# Nanobody recognition of a DUF5606 domain-containing protein

The target was a DUF5606 domain-containing protein from Bacteroidota: MNLKSIISVTGKPGLYKIVSQTKNGFVVESLVDNKKVPVYASDKVSALEDISIYTTSEDMPLIEVYAKLYESTKGAEAIDHNAKPEELRAFLAKVVPFDQERVYNSDLKKLFLWFNILVKSDFIKNQEAEAKKEVAAQKDDKKKVTEKKTTAPKKVAAAKPIVAKKPSATKAPIKKAAGSKKNG

The starting nanobody, numbered sequentially along its chain, was: EVQLLESGGGEVQPGGSLRLSCAASGFIFSLAAMSWYRQAPGKQREWVSTITNDGTTSYAESVKGRFTISRDNAKNTLYLQMSSLRAEDTAVYYCAKGNPRLKSGGPPEYSFNYWGQGTLVTVKP

Structure prediction before any mutation:
Amino acid sequence: MNLKSIISVTGKPGLYKIVSQTKNGFVVESLVDNKKVPVYASDKVSALEDISIYTTSEDMPLIEVYAKLYESTKGAEAIDHNAKPEELRAFLAKVVPFDQERVYNSDLKKLFLWFNILVKSDFIKNQEAEAKKEVAAQKDDKKKVTEKKTTAPKKVAAAKPIVAKKPSATKAPIKKAAGSKKNG
Amino acid sequence: EVQLLESGGGEVQPGGSLRLSCAASGFIFSLAAMSWYRQAPGKQREWVSTITNDGTTSYAESVKGRFTISRDNAKNTLYLQMSSLRAEDTAVYYCAKGNPRLKSGGPPEYSFNYWGQGTLVTVKP
């Protein structure tokens, strides 16, 4: 399961798929009604691929939580997000040892709302079909590359104290003078 | 897929300054929360600073007022401006990509599971 390009936007209901990137944000498509809308840099946006859940041990990526739920429901929707909080907790506890004290009732509502949107929109089914095609072609390449991912750098490059005296050229983190570079 | 490359480390006298950089690729940088961590020899890795995708910053108490985290989303680059450096700041500094926790409201909370190779900062005693 892969949640690349799926985002949530504070103040907008549901989930969205990034369709294209613009200068000032994104064009996104609702997974609920398939309408395309703009999302701007000033909007609060969260990429679902980056989200995790507290557990009784290590945090669990939302991708993994949803894979367990999808298997448990045999590809069907899970419990309704408007069910009683106790029922939401019992449902999730069957598949994930989540941290009962740190995960709030409102977090669980959102978890199940999003899952059911992903199932209802057939996003997971369509992604699995697409991934099987690409994995057959690209998994050999990715397999060679990803095995190096865990190399921690023991190598210390070292050792140039003189440069440390030069002032930093970029104090300001962001600048929007960009429009002149390309346009020549 | 996720790649993070730190640079800018070196040796510096107490009270000196350094600017660290982290070049990022393999994810949508503008949507990610980013952090700096450090690990002194023989010590556990400790959190230094975080900047969220909307630009909100936070700092460990030990570095407040001396370190400034910033980002350039056009260049996919994270920065740490360090000043008033002390011997206890000697460490390997790591760039990290944040994984926010699922929250319906309240302050964002993160875990950091993707790390760069690190850059060594040495502050001479």
């Amino acid at each position: 399961m892969n949640l690349k390009s799926i985002i949530s936007v504070t103040g907008k209901p549901g989930l969205y798929k990034i369709v294209s990137q613009t200068k000032n944000g994104f064009v996104v498509e609702s997974l609920v009604d398939n309408k395309k809308v703009p999302v701007y840099a000033s909007d609060k946006v969260s990429a679902l691929e980056d989200i995790s859940i507290y557990t009784t041990s290590e945090d669990m990526p939302l991708i993994e939580v949803y894979a367990k739920l999808y298997e448990s429901t045999k590809g069907a929707e899970a419990i309704d997000h408007n069910a009683k909080p106790e029922e939401l907790r019992a449902f999730l506890a069957k598949v994930v040892p989540f941290d009962q004290e740190r995960v709030y009732n409102s977090d669980l509502k959102k978890l199940f709302l999003w899952f059911n949107i992903l199932v209802k929109s057939d996003f997971i089914k369509n992604q699995e079909a697409e991934a099987k095609k690409e994995v057959a072609a690209q998994k050999d390449d990715k397999k060679k590359v990803t095995e190096k991912k865990t190399t921690a750098p023991k190598k210390v490059a070292a050792a140039k104290p003189i440069v440390a005296k030069k002032p930093s050229a970029t104090k300001a983190p962001i600048k929007k003078a960009a429009g002149s570079k390309k346009n020549g | 897929e996720v790649q993070l490359l730190e640079s800018g480390g070196g040796e510096v006298q107490p009270g000196g300054s350094l600017r660290l950089s982290c070049a990022a690729s393999g994810f949508i940088f503008s949507l990610a929360a980013m952090s700096w961590y450090r690990q002194a020899p023989g010590k556990q890795r400790e959190w230094v600073s975080t900047i969220t995708n909307d630009g909100t910053t936070s700092y460990a108490e030990s570095v407040k007022g001396r370190f400034t985290i910033s980002r350039d989303n056009a260049k996919n680059t994270l920065y740490l401006q360090m000043s008033s450096l002390r011997a206890e700041d000697t460490a390997v500094y790591y760039c990290a990509k944040g994984n926010p926790r699922l929250k319906s409201g309240g302050p964002p909370e993160y875990s950091f599971n993707y790390w760069g190779q690190g850059t060594l900062v040495t502050v001479k005693p």

All structures and binding outcomes here are predictions drawn from modelled interfaces, not measurements.

## Step 1: Leucine 102 to isoleucine

Changing leucine 102 to isoleucine in CDR3 left predicted affinity about the same. Both side chains nestled among target Ile51, Ile53, Lys110, Leu111 and Trp114, and a backbone hydrogen bond to target Ser52 persisted. This largely hydrophobic pocket apparently accepted either isomer. Leucine was retained.

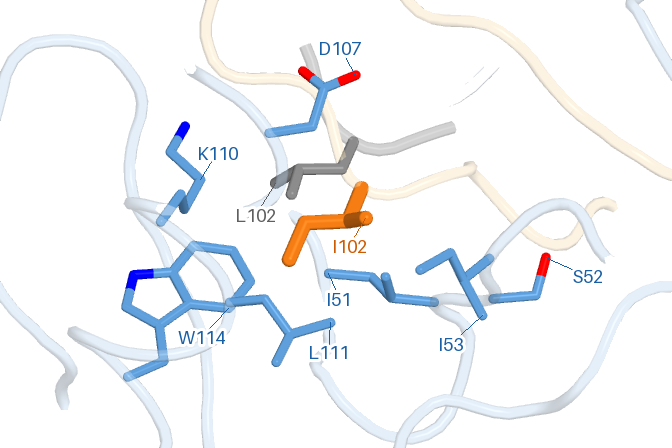
Leucine 102 (gray) to isoleucine (orange), with target Ile51, Ile53, Leu111 and Trp114 in blue. Here and below, any dashes link polar atoms that lie close in one sampled model; the discussion ignores those that don't recur across predictions.

## Step 2: Asparagine 53 to serine

Mutating asparagine 53 to serine in CDR2 made little difference to the ranking and was not kept. Asparagine had hydrogen-bonded to the backbone of target Val45, which the shorter serine only grazed, suggesting that this bond contributed little.

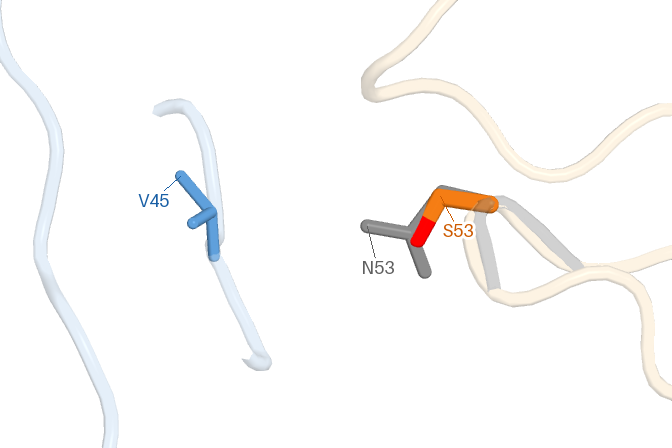
Asparagine 53 to serine, beside target Val45.

## Step 3: Leucine 102 to valine, serine 104 to tyrosine, serine 111 to arginine

These three CDR3 mutations ranked far worse and were discarded. Binder Leu102 had occupied the hydrophobic pocket, Ser104 had met target Ser106 and Asp107, and Ser111 had skimmed target Ser52 and Asp59. The mutant could not be placed reliably. Valine may have underfilled the pocket, or the larger residues crowded the loop, but no cause was isolated.

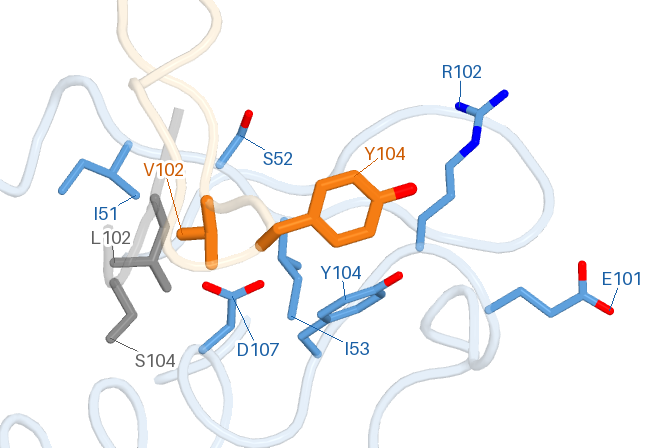
Leucine 102 to valine and serine 104 to tyrosine, with target Ile51, Ile53, Tyr104 and Asp107.

## Step 4: Serine 30 to asparagine

Predicted affinity held steady on changing serine 30 to asparagine in CDR1. Asparagine made fuller contact with target Phe26, and binder Tyr37 reached target Ile174, but the shifted pose lost the bond from binder Asn53 to target Val45. The starting design remained the current lead.

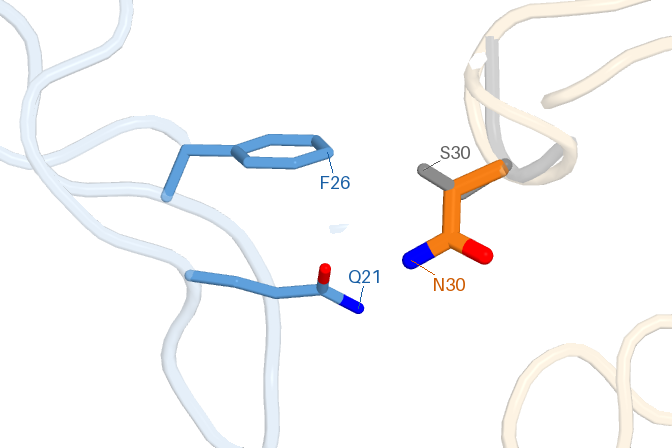
Serine 30 to asparagine, near target Gln21 and Phe26.

## Step 5: Tyrosine 114 to tryptophan

The CDR3 mutation of tyrosine 114 to tryptophan ranked level with the current lead and was set aside. Tyrosine had lacked a consistent partner, whereas the larger indole rested against target Pro153. Aromatic rings often pair well with proline, but this contact brought no evident advantage.

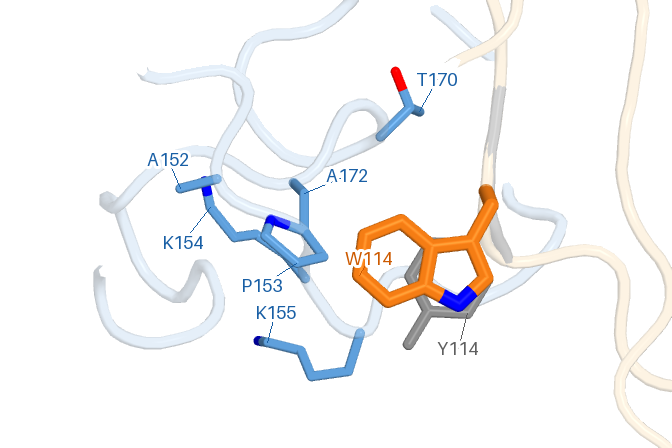
Tyrosine 114 to tryptophan, with target Pro153, Lys154 and Lys155.

## Step 6: Leucine 31 to aspartate, arginine 101 to glutamate, serine 104 to asparagine

This combination was predicted to destabilize the complex severely and was dropped. No dependable binding geometry emerged. Binder Leu31 had lain against target Phe26, Val45 and Ala47, a nonpolar patch ill suited to a carboxylate. Binder Arg101 had formed a salt bridge with target Asp59, which glutamate could repel. Either mismatch might have contributed, as might the replacement of Ser104 beside target Ser106 and Asp107.

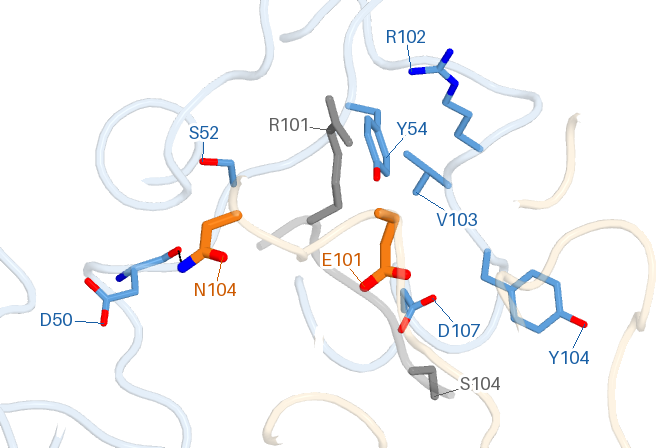
Arginine 101 to glutamate and serine 104 to asparagine, with target Tyr54, Arg102 and Asp107.

## Step 7: Proline 100 to arginine

Predicted affinity rose with the mutation of proline 100 to arginine, and this design became the current lead. Proline had leaned on target Asp50 and Ile51 and shared a backbone hydrogen bond with Ser52. Arginine kept that bond, added a backbone bond with target Asp50, and hydrogen-bonded to Ser46.

Unlike proline, arginine has a backbone NH to donate, so better main-chain pairing was a plausible cause. The shifted pose also brought new hydrogen bonds from binder Ile28 to target Glu49, and from binder Ser104 to the backbones of target Ser106 and Asp107.

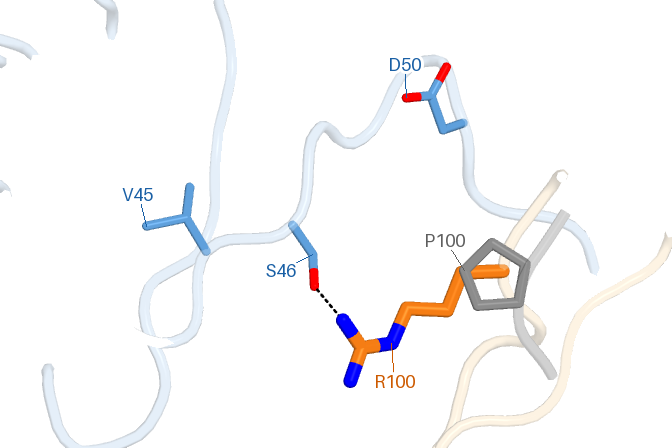
Proline 100 to arginine, with target Val45, Ser46 and Asp50.

## Step 8: Threonine 52 to aspartate, threonine 56 to arginine, asparagine 113 to lysine

Together these mutations left the ranking essentially unchanged and were not adopted. Neither CDR2 threonine had engaged the target steadily. The new Asp52 did not either, while Arg56 approached the like charge of target Lys44. Binder Lys113 traded asparagine's faint contacts for a hydrogen bond to the backbone of target Asp59. Gain and repulsion may have cancelled, or both may have been small.

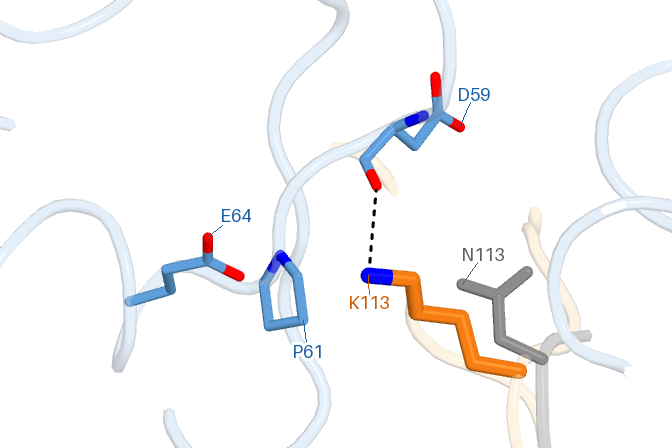
Asparagine 113 to lysine, with target Asp59, Pro61 and Glu64.

## Step 9: Arginine 101 to proline

Changing arginine 101 to proline had no clear effect on predicted affinity, and the current lead stood. Proline still touched target Tyr54 but lost arginine's hydrogen bond to it and the salt bridge with target Asp59. It also removed a positive charge near target Lys175, while binder Glu109 gained a salt bridge with target Arg102. These changes may have offset the losses.

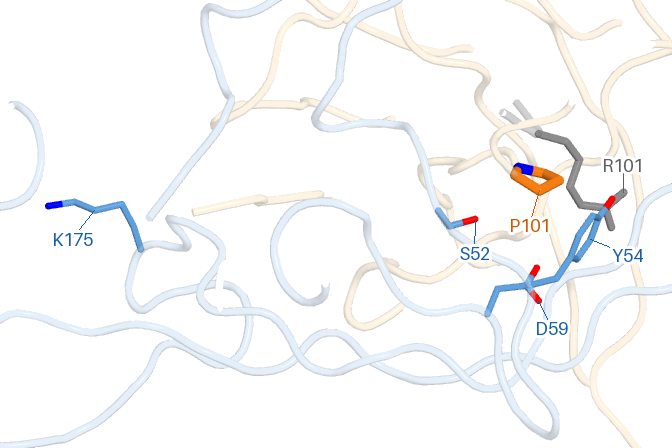
Arginine 101 to proline, with target Tyr54, Asp59 and Lys175.

## Step 10: Arginine 101 to histidine

The mutation of arginine 101 to histidine was predicted to stabilize the complex, and it joined Arg100 in the current lead. Histidine stayed against target Tyr54 and Asp59, replacing the salt bridge to Asp59 with a hydrogen bond. Like proline, it avoided the charge conflict with target Lys175, but it also preserved contact with Asp59, which may explain its advantage. Nearby, binder Lys103 gained a salt bridge to target Asp107 as binder Ser104 lost hydrogen bonds to that residue.

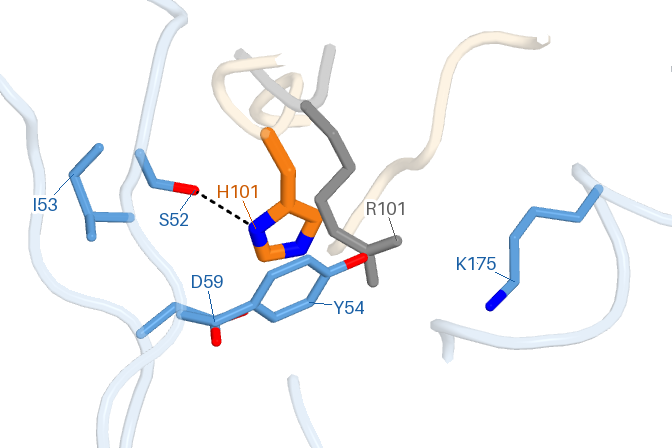
Arginine 101 to histidine, with target Tyr54, Asp59 and Lys175.

## Step 11: Leucine 31 to aspartate, lysine 97 to arginine, serine 111 to tryptophan

Predicted affinity fell sharply with this set, which was rejected. The mutant's position on the target was uncertain. Aspartate again replaced the leucine facing the nonpolar patch around target Phe26, making it a recurring suspect. However, arginine could also have disturbed binder Lys97's salt bridge with target Asp50, and bulky tryptophan replaced a serine that had hydrogen-bonded to target Asp59.

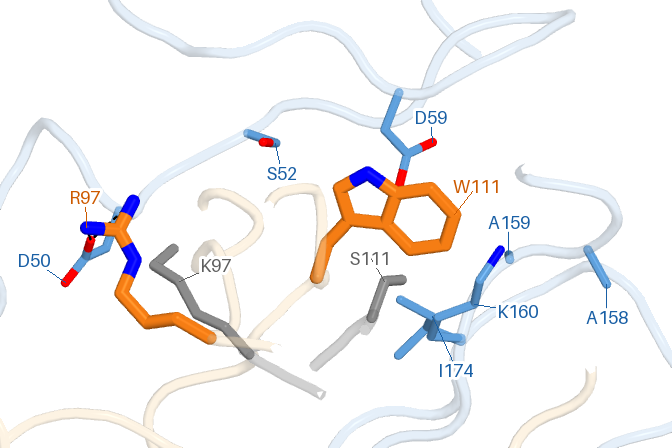
Serine 111 to tryptophan and lysine 97 to arginine, with target Asp50, Ser52 and Asp59.

## Step 12: Asparagine 113 to lysine

On its own, asparagine 113 to lysine ranked about the same as the current lead and did not replace it. Asparagine had only brushed target Pro167. Lysine hydrogen-bonded to the backbone of target Asp59 and lay against Lys166, but these added contacts seemed to count for little.

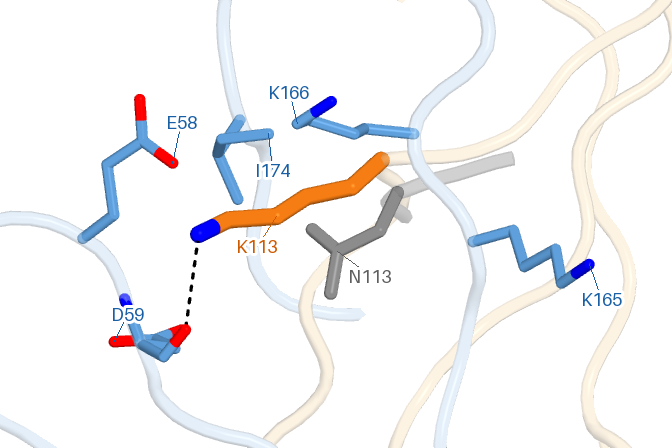
Asparagine 113 to lysine, with target Glu58, Asp59 and Lys166.

## Step 13: Asparagine 99 to histidine, histidine 101 to isoleucine, asparagine 113 to lysine

This triple mutant ranked better and became the current lead. Where binder Asn99 had contacted only target Asp50, histidine also reached Ile51 and Pro61 and hydrogen-bonded to Ser52. Binder Ile101 gave up a hydrogen bond to target Asp59 but covered Ser52 as well as Tyr54 and Asp59. Binder Lys113 now formed a salt bridge with Asp59 in addition to bonding to its backbone.

The residues may have cooperated, with isoleucine supplying packing and lysine pairing the charge, although no single mutation could be credited. The gain came despite the loss of hydrogen bonds to target Ser46 and Glu49.

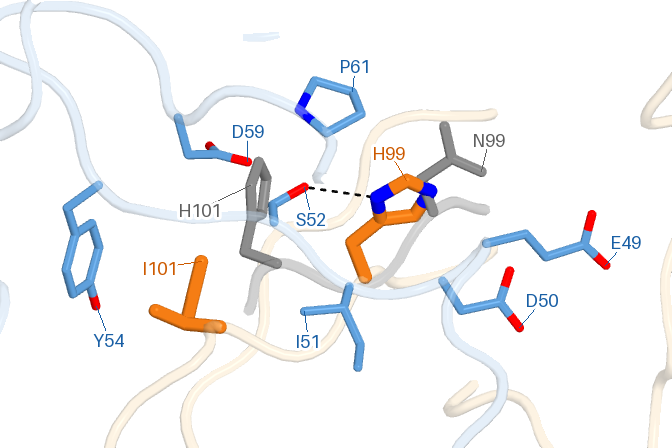
Histidine 101 to isoleucine and asparagine 99 to histidine, with target Asp50, Ser52, Tyr54, Asp59 and Pro61.

## Step 14: Alanine 32 to tyrosine, leucine 102 to tyrosine, phenylalanine 112 to methionine

A large fall in predicted affinity followed these mutations, and none was kept. No trustworthy model of the complex resulted. Binder Ala32 and Phe112 had made only glancing contacts with target Asp50 and Pro173, respectively, whereas Leu102 had filled the hydrophobic pocket. Tyrosine may have been too large or polar there, though the other mutations could also have distorted the loops.

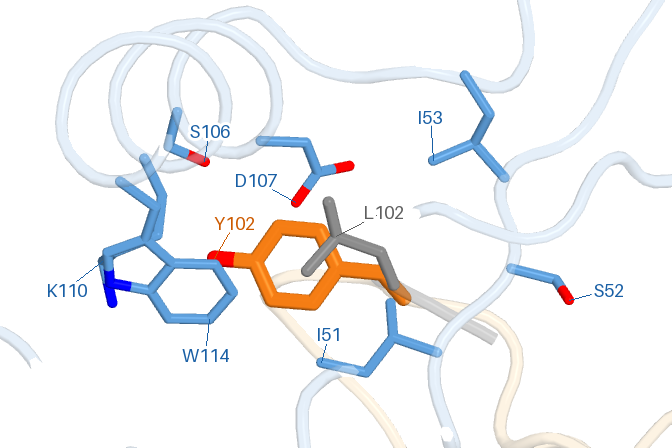
Leucine 102 to tyrosine, with target Ile51, Ile53, Lys110 and Trp114.

## Step 15: Isoleucine 101 to asparagine

Mutating isoleucine 101 to asparagine was predicted to destabilize the complex greatly, so isoleucine stayed. Asparagine still met target Tyr54 and hydrogen-bonded to Asp59, but lost the packing against Ser52 and Asp59. Binder Lys113 also lost its salt bridge to Asp59.

Histidine had been favorable here in an earlier background, so polarity alone was an unlikely explanation. The combined loss of packing and charge pairing seemed more plausible. A restored bond from binder Arg100 to target Ser46 did not compensate.

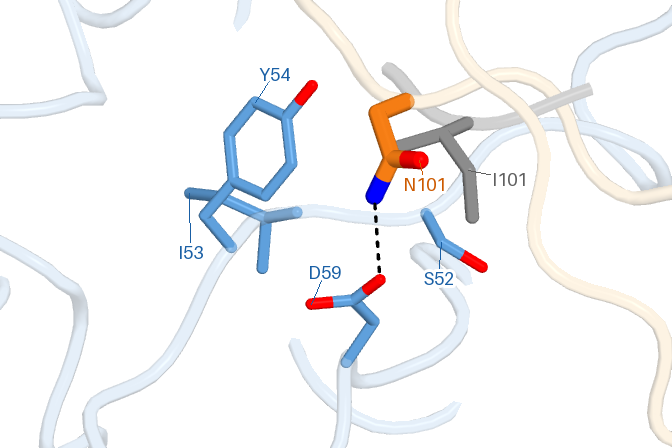
Isoleucine 101 to asparagine, with target Ser52, Tyr54 and Asp59.

## Step 16: Histidine 99 to phenylalanine, isoleucine 101 to threonine, phenylalanine 112 to leucine

The design with these mutations ranked far worse and was discarded. Binder Phe99 kept histidine's neighbors but could not reproduce its hydrogen bond to target Ser52. Thr101 contacted target Ile53 and Tyr54 rather than spanning Ser52, Tyr54 and Asp59, and binder position 112 remained marginal. Target Asp59 also lost its hydrogen bond from binder Ser111 and its salt bridge with Lys113. Disruption around Asp59 may again have mattered, but the mutations were not separated.

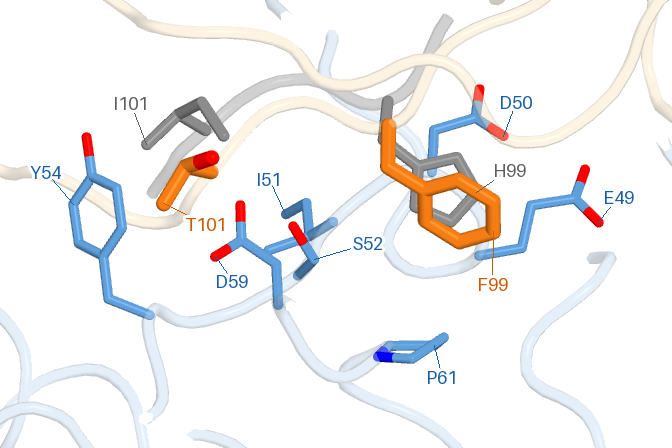
Histidine 99 to phenylalanine and isoleucine 101 to threonine, with target Ser52, Tyr54, Asp59 and Pro61.

## The final design

The best design came from step 13 and ranked far better than the start, with a confidently predicted interface. Its net mutations, all in CDR3, were asparagine 99 to histidine, proline 100 to arginine, arginine 101 to isoleucine and asparagine 113 to lysine.

Its sequence was: EVQLLESGGGEVQPGGSLRLSCAASGFIFSLAAMSWYRQAPGKQREWVSTITNDGTTSYAESVKGRFTISRDNAKNTLYLQMSSLRAEDTAVYYCAKGHRILKSGGPPEYSFKYWGQGTLVTVKP

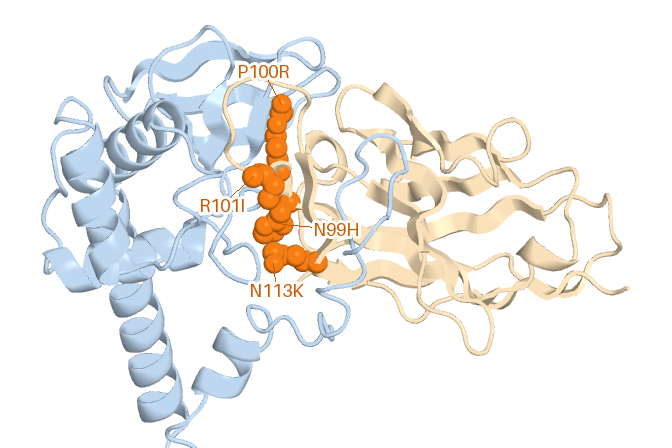
The final complex, with the target pale blue, the binder pale orange and the mutated side chains as orange spheres.

## What the target wants from a binder

The predictions favored a CDR3 whose backbone paired with target Asp50 and Ser52. Arginine at binder position 100 outperformed proline, probably through its backbone NH. Position 102 suited leucine or isoleucine in the pocket lined by target Ile51, Ile53, Leu111 and Trp114, while binder Leu31 covered the patch around target Phe26.

Around these anchors, the favored design paired binder Lys97 with target Asp50 and placed a hydrogen-bonding ring, His99, beside target Ser52. Binder Ile101 lay across target Ser52, Tyr54 and Asp59, leaving binder Ser111 and Lys113 to satisfy Asp59. Lysine at 113 had given no gain alone.

The predictions argued most directly against asparagine at binder position 101 in this setting. Aspartate at 31, valine or tyrosine at 102, and glutamate or threonine at 101 also looked best avoided, although they appeared only in combinations. Extra peripheral contact at binder positions 30 and 114 brought no predicted benefit.